# Side-chain replacements in a minibinder against RadC

How does a small protein cover a greasy patch that has charges along its edge? This site on the DNA repair protein RadC, from Oscillospiraceae, poses that problem: its mostly helical surface mixes proline, valine, leucine and isoleucine with arginine, lysine and glutamate. All structures and binding outcomes here are computed, and none has been tested by experiment.

Target, possibly one domain of the protein: MQHDGHRKRMKERFKNDGGFDYFAPHEILEVLLYATNARGDTNPIAHDLIKEFGNVANVFEASPEELKKIDGIGESSAFLLSIVPHLSRAYQQAKWDRNIVLGNTELAGQYAINLFIGKQCEEFRIICLDSNRRVFYQGKVLSGTINEVPAYPRLIVEEVLKRKAQYVIFTHNHPGGSSRPSEGDVQATEQLIQALDAIGVNVVDHIIVAGNQYYSMADTGVM

Starting binder, 93 residues: MSAADFLDSIRSAEVYQNLSPDLQAELIDFQDYSFRKITELFAENPLPGETEEERRIRVLDAARAVMILLYRAYGFTGTDAAINELFARIKRQ

In silico complex, binder last:
């Protein structure tokens, strides 16, 4: 099969390069689609995906219905492409079993950005740290804007107490917006800090994520 | 003011009556939950040289702070003073 030689060279190139660092966007998709296209040429399909959606991220974030409009994309290929953001999060979550230490703001900011990859709705999450700043728990506490959910203090304080955390980072995302905190974000954070300090819990930071950017309330002196 | 008197005043407040039944139950249940969990936490993590009375006071101060946060967030106004008085009475017991 003429395509077998090309696929072998592409796979060898991936191995020799140590990943996709030197691959064009369509070449990444071309290789990925080998998994659902045993015999077909995936190069034209990959080019059509980039043409329609603009970049690799937009391809992976498209709905299966939108993806199947591309000639050569069936149910299996659409499913494969659509799960990539979910695989990214699953991979990051598994790495937390590797003793992740958030010893400075840049590390905490990047960690928070990774938590929200592909998330299109506001979520508030808590990161629980031990005395060495090692993450031992993270999870979603609520959906939506913190100061617009009347039960936010119960939900947050309950989770902190349940996890027996002595150090916490708050984080939430602003999908499609600025990473800067709202007035309500600041006020809720100040009230939470006061209450949690009384129970011996240090709120280390509140990190707001927007796309690939973060805002640290601690670093900027807002908290 | 007794704890029962405080709860009666909260339940009669318009803010409380405008809460959904789930939020009403959560507000009342969480007060007891947080007190129990703070007590457990401080017993497991005593301060160096802390007496039992010092720990009891520390528990009450933390529970008071959590209650103030909780009631403010649910939209109550003017409850800080009542909460402070309640806990001051409990400390004297």
């Amino acid at each position: 099969m003429q395509h077998d030689g090309h696929r072998k060279r592409m796979k060898e190139r991936f191995k020799n390069d140590g990943g996709f660092d030197y691959f064009a966007p369509h070449e990444i998709l071309e290789v990925l689609l080998y998994a659902t296209n045993a015999r077909g040429d995936t190069n034209p399909i990959a080019h059509d995906l980039i043409k329609e959606f603009g970049n690799v991220a937009n391809v992976f974030e498209a709905s299966p219905e939108e993806l199947k409009k591309i000639d050569g994309i069936g149910e299996s290929s659409a499913f494969l492409l659509s799960i990539v953001p979910h695989l990214s999060r699953a991979y990051q979550q598994a790495k937390w079993d590797r003793n992740i230490v958030l010893g400075n703001t840049e590390l905490a900011g990047q960690y928070a950005i990774n938590l929200f990859i592909g998330k299109q709705c506001e979520e508030f999450r808590i990161i629980c740290l031990d005395s060495n700043r090692r993450v031992f728990y993270q999870g979603k506490v609520l959906s939506g804007t913190i100061n617009e959910v009347p039960a936010y203090p119960r939900l947050i304080v309950e989770e902190v107490l349940k996890r027996k955390a002595q150090y916490v980072i708050f984080t939430h995302n602003h999908p499609g917006g600025s990473s800067r905190p709202s007035e309500g974000d600041v006020q809720a954070t100040e009230q939470l800090i006061q209450a949690l300090d009384a129970i011996g819990v240090n709120v280390v930071d509140h990190i707001i994520v927007a796309g690939n950017q973060y805002y640290s309330m601690a670093d900027t002196g807002v908290m | 003011m007794s704890a029962a008197d405080f709860l009666d005043s909260i339940r009669s407040a318009e803010v409380y009556q405008n809460l959904s039944p789930d939020l009403q139950a959560e507000l009342i249940d969480f007060q007891d939950y947080s007190f129990r969990k703070i007590t457990e936490l401080f017993a497991e993590n005593p301060l160096p040289g802390e007496t039992e009375e010092e720990r009891r006071i520390r528990v009450l101060d933390a529970a008071r702070a959590v209650m103030i946060l909780l009631y403010r967030a649910y939209g109550f106004t003017g409850t800080d003073a009542a909460i402070n008085e309640l806990f001051a009475r409990i400390k004297r017991q």

The binder meets the target with its helices 3 and 4. Each mutant is made from, and compared with, the running best, initially the starting binder. Replacements always refer to the binder.

## D61F + A73Y

What do two new aromatic rings on helix 4 do?

Result: Computed binding goes down sharply. D61 only grazes target A198, while A73 sits against target Y152 and P153. The mutant has no reliable pose. Tyrosine may crowd alanine's spot, but either replacement could be responsible.

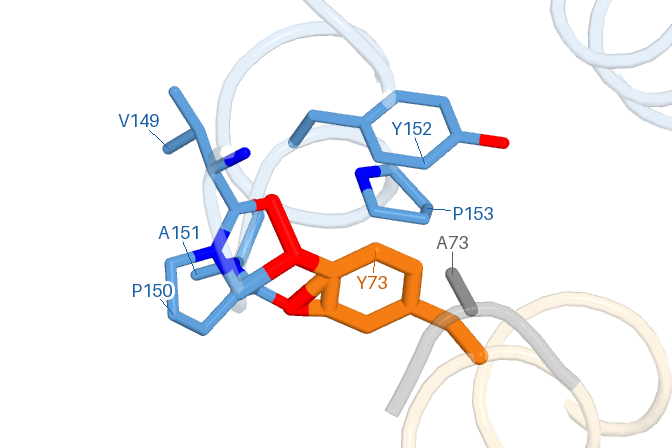
A73Y near target Y152 and P153, with the old side chain gray, the new one orange and target residues blue. Each close-up shows one of several predicted models, with close polar atoms joined by dashes; the description keeps to bonds found in a majority of the models.

## F30L + E44D

How do two smaller side chains on helix 3 fare?

Result: The pair is predicted to weaken binding greatly. F30 lies across target R154, V157 and E158, and E44 forms a salt bridge with target K164. Both replacements shorten the reach, but with no dependable complex their effects cannot be separated.

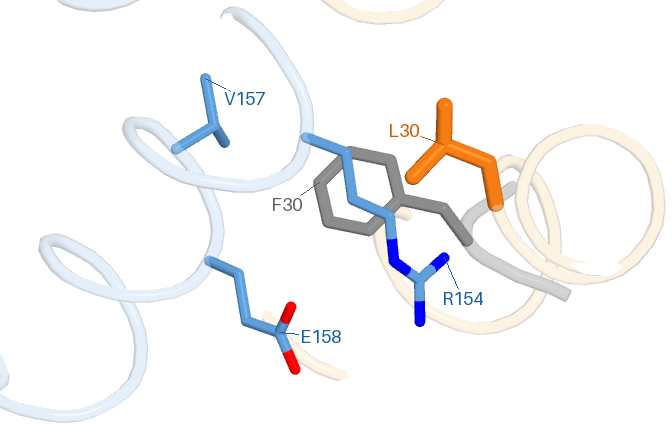
F30L, overlaid on the earlier pose, with target R154, V157 and E158.

## A62R

What happens with arginine at position 62 of helix 4?

Result: It is computed to be highly unfavorable. A62 nestles against target A198 and I199, and the mutant cannot be placed with confidence. A long, charged side chain probably fits this nonpolar spot badly.

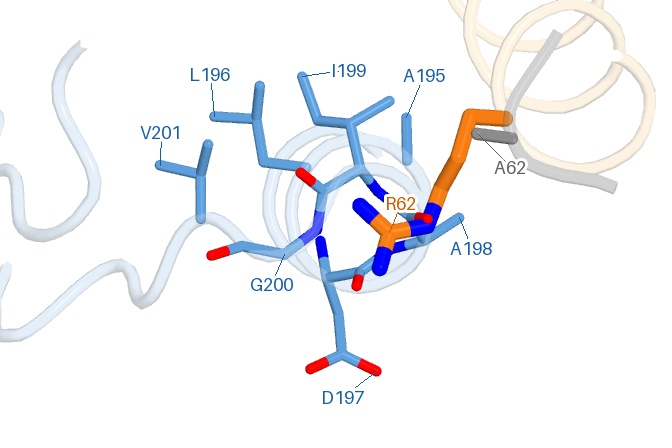
A62R, overlaid on the earlier pose, near target A198 and I199.

## K37R + R72I

What follows from changing a basic residue on each helix?

Result: The mutant underperforms badly in silico. K37 rests on target L161, presumably through its hydrocarbon stem, and R72 brushes target Q191. The new pose is too uncertain to reveal which replacement matters.

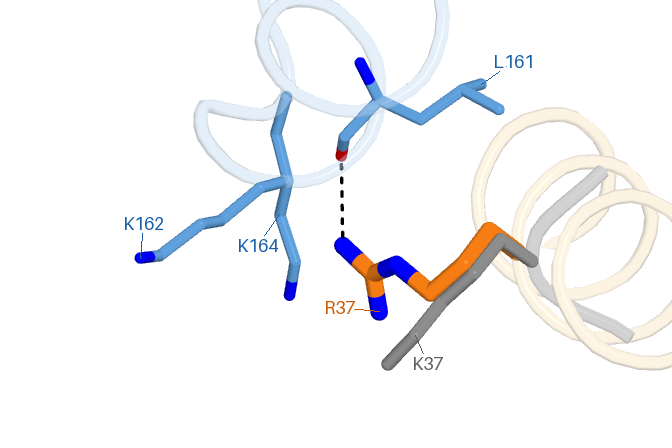
K37R with target L161, K162 and K164.

## F30D + L70I

How does aspartate on helix 3 combine with isoleucine on helix 4?

Result: Predicted binding goes down steeply. F30 and L70 both lean on target R154, and no convincing pose forms without them. Aspartate could in principle pair with arginine, but cannot cover target V157 as a ring does.

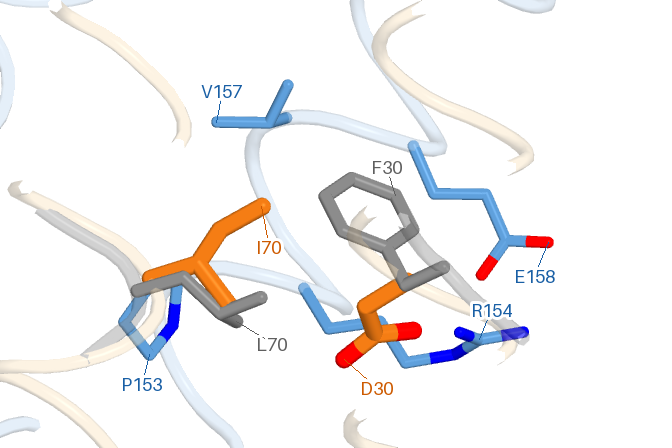
F30D + L70I, overlaid on the earlier pose, with target P153, R154, V157 and E158.

## E44I + L70I

What if L70I is paired with another isoleucine?

Result: Computed binding is essentially unchanged, and the running best stays. I44 trades the salt bridge to target K164 for packing against it. I70 keeps target R154 and adds P153. Binder I38 gains target L161, while binder L69 and A73 lose target L192 and Y152, respectively. The salt bridge appears dispensable, and F30D becomes the likelier cause of the previous drop.

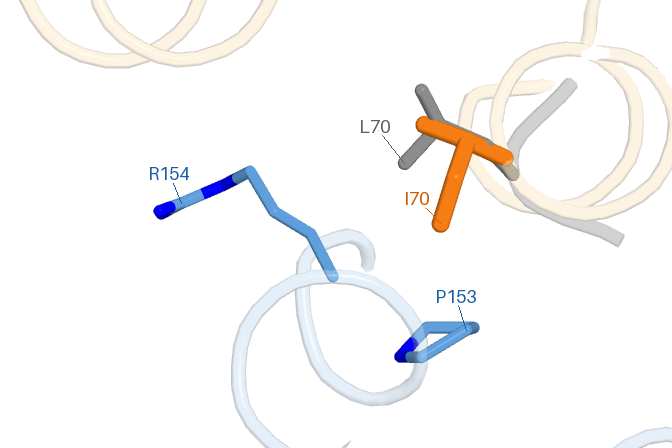
L70I with target P153 and R154.

## F42L + D61I

How do aliphatic side chains fare at these positions?

Result: The combination is computed to be strongly unfavorable, leaving no trustworthy pose. F42, on helix 3, covers target I199, whereas D61 hardly reaches target A198. Leucine may cover less than the ring, though D61I could also contribute.

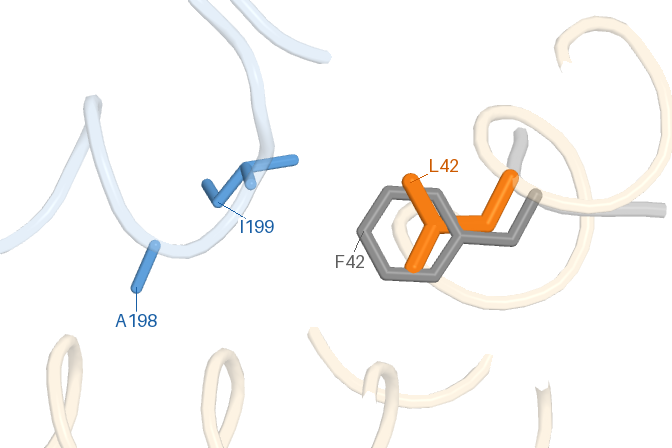
F42L with target A198 and I199.

## E26A + N45I

What does exchanging two polar residues for nonpolar ones do?

Result: It is predicted to weaken binding severely. E26, on helix 3, lies against target R154, and loop residue N45 skims target Q166. The mutant's placement is unresolved. Losing an acid near arginine may hurt, but neither replacement is tested alone.

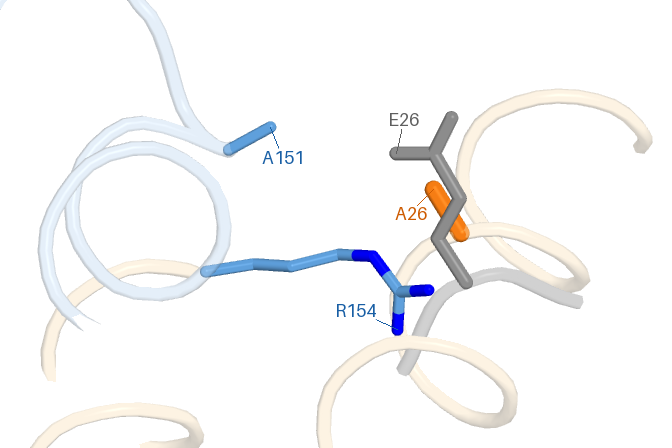
E26A, overlaid on the earlier pose, with target A151 and R154.

## F30Y + E44I

What happens when E44I accompanies an added hydroxyl at position 30?

Result: Computed binding goes down a long way. No credible pose shows what becomes of the contacts with target R154, V157, E158 and K164. Since E44I is tolerated alongside L70I, suspicion falls on F30Y, whose hydroxyl may lack room or a partner.

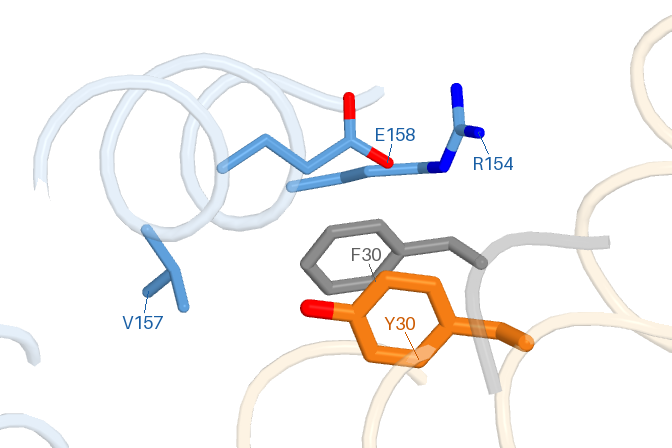
F30Y with target R154, V157 and E158.

## D61Y

How does tyrosine alone fare at position 61?

Result: It underperforms in silico. D61's faint touch on target A198 disappears, and Y61 finds no lasting partner. The ring adds no interface, though the contacts do not explain the decline.

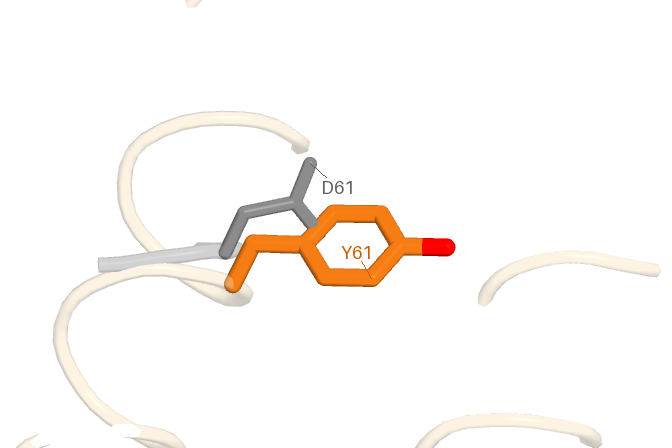
D61Y, with no target residue close enough to be drawn.

## A73W

What does tryptophan do at position 73?

Result: The replacement is computed to be unfavorable. W73 keeps target P153 and hydrogen-bonds to target Q191, but loses alanine's contact with target Y152. The new bond apparently fails to make up for the altered fit.

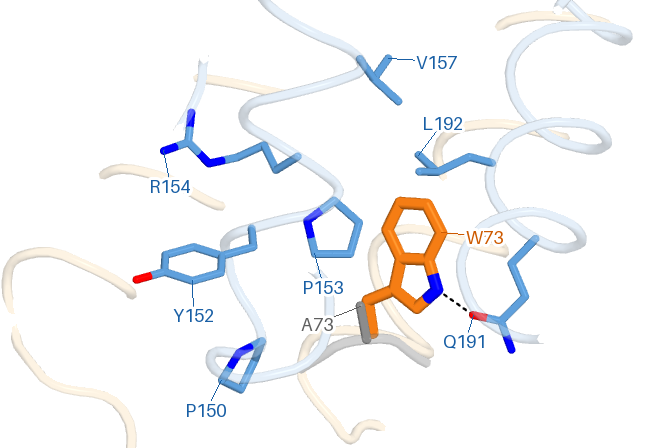
A73W with target Y152, P153 and Q191.

## Y33N + A73S

How does a small polar residue on each helix affect the complex?

Result: Predicted binding goes down. N33, on helix 3, loses tyrosine's packing on target E158. S73 retains target P153 but not Y152, and binder L70 loses target R154. Thinner packing is a plausible cause, to which either replacement may contribute.

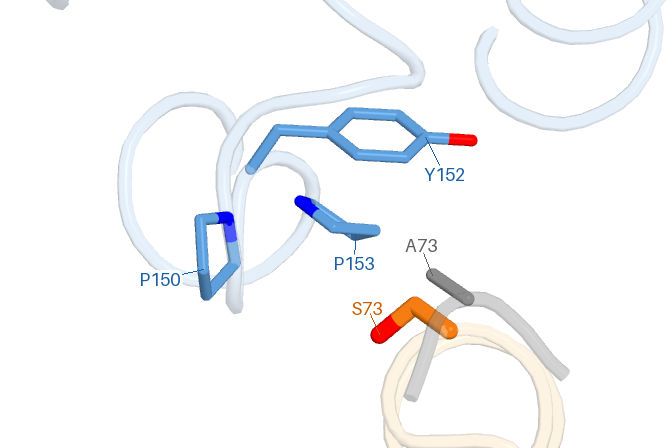
A73S with target P150, Y152 and P153.

## F42D

What happens with an acid at position 42?

Result: This is predicted to weaken binding drastically, and no firm pose emerges. The ring that covers target I199 gives way to a short carboxylate, which is probably costly to bury against isoleucine.

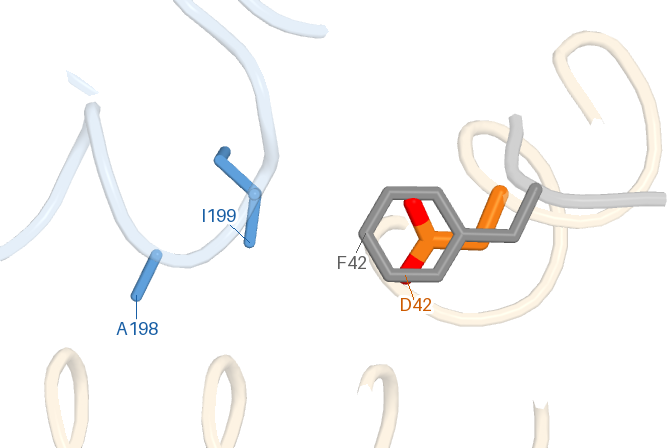
F42D with target A198 and I199.

## R36G

What does removing a side chain from helix 3 do?

Result: The mutant outperforms the running best by a wide margin in silico and takes its place. Neither R36 nor G36 has a steady target contact. Binder A65 now packs on target A195, and binder R72 on target Q191. Three binder-to-target contacts go: E26 with R154, A62 with A198, and Y74 with A151. Glycine usually destabilizes helices, but here may let the binder settle differently. The contacts alone do not explain so large a gain.

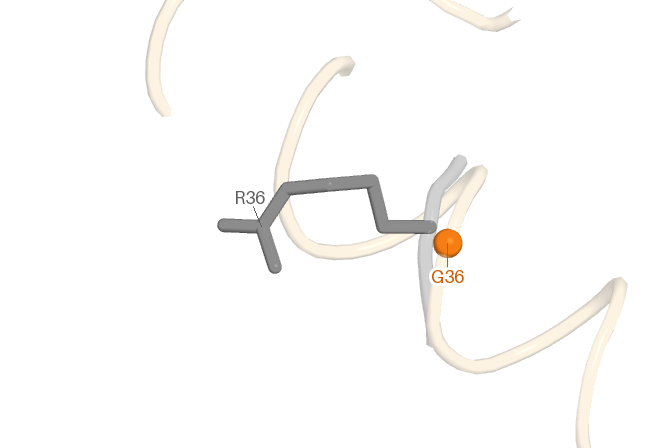
R36G, with no target residue close enough to be drawn.

## E44Y + A62E

With G36 carried forward, how do a new ring and a new acid fare?

Result: They are computed to be very unfavorable, with no reliable pose. The replacements remove the acid that pairs with target K164 and put a charge where alanine meets target I199. The latter echoes A62R, although E44Y may share the responsibility.

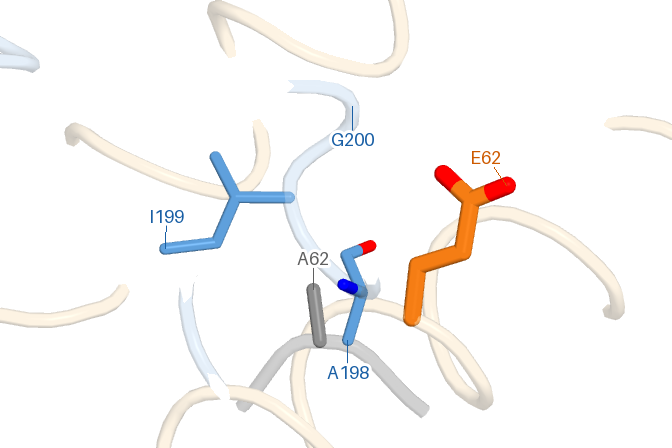
A62E, overlaid on the earlier pose, with target A198, I199 and G200.

## F42R + A65G

What follows from arginine on helix 3 and glycine on helix 4?

Result: Computed binding goes down heavily, and the pose becomes uncertain. The mutant gives up the ring on target I199 and the methyl on target A195. Either loss could matter, and the outcome fits F42D in suggesting that charge suits position 42 poorly.

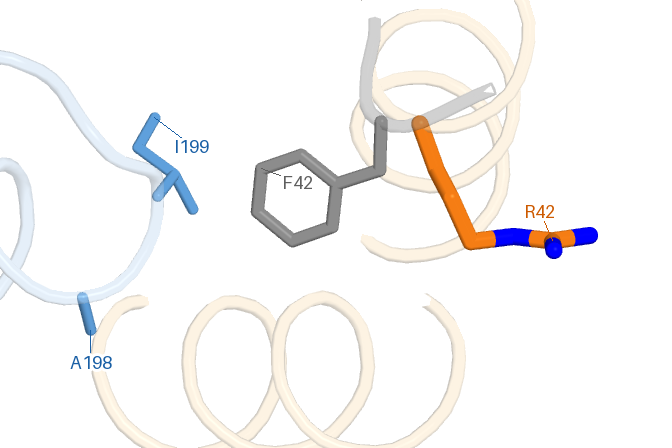
F42R with target A198 and I199.

## D29E + V66L

What does one extra carbon at each position do?

Result: The pair is predicted to strengthen binding and becomes the running best. On helix 3, D29 has no steady partner, whereas E29 forms a salt bridge with target R154. On helix 4, V66 by now only grazes target V157 and I199, whereas L66 packs against both. Binder E26 also regains target R154. This mutant alone cannot apportion the credit.

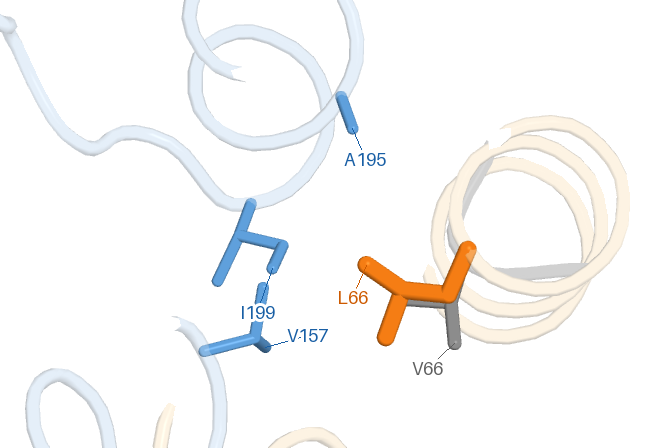
V66L with target V157, A195 and I199.

## E29D

What happens when position 29 reverts and L66 stays?

Result: Computed binding holds about level, so the running best keeps E29. The salt bridge to target R154 dwindles to a glancing touch at little apparent cost. This points to V66L, probably through fuller nonpolar packing, as the main source of the preceding gain.

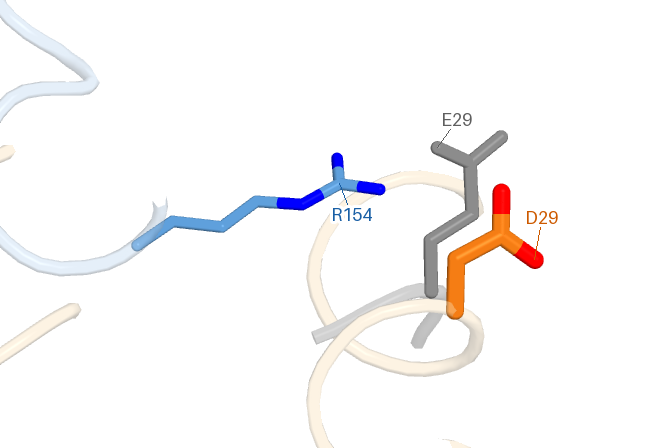
E29D with target R154.

## The overall best design

The best design carries D29E + R36G + V66L. It far outperforms the starting binder in silico, and its predicted interface is confident.

Final binder: MSAADFLDSIRSAEVYQNLSPDLQAELIEFQDYSFGKITELFAENPLPGETEEERRIRVLDAARALMILLYRAYGFTGTDAAINELFARIKRQ

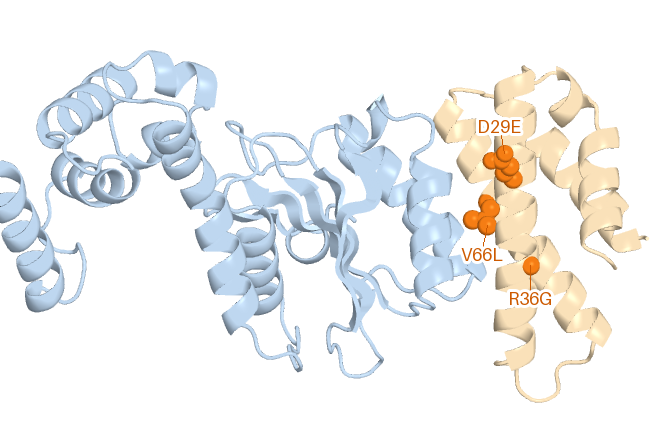
The final complex, with the target pale blue, the binder pale orange and the side chains of D29E + R36G + V66L as orange spheres.

## What this target wants from a binder

The predictions favor a close-fitting nonpolar center. Binder F30 spans target R154, V157 and E158, binder F42 covers target I199, and binder L66 bridges target V157 and I199. Small alanines suit position 62, by target I199, and position 73, by target Y152 and P153. Binder I38, L69 and L70 extend this surface, with Y33, K37, R72 and Y74 around it, though none of these seven is tested alone.

At the edge, binder E26 and E29 meet target R154, but the salt bridges from positions 29 and 44 appear optional. Glycine is favored over arginine at position 36, apparently through an indirect effect.

The predictions argue against charge at positions 42 and 62 and large rings at 61 and 73. They also discourage replacing F30, although that evidence comes entirely from double mutants.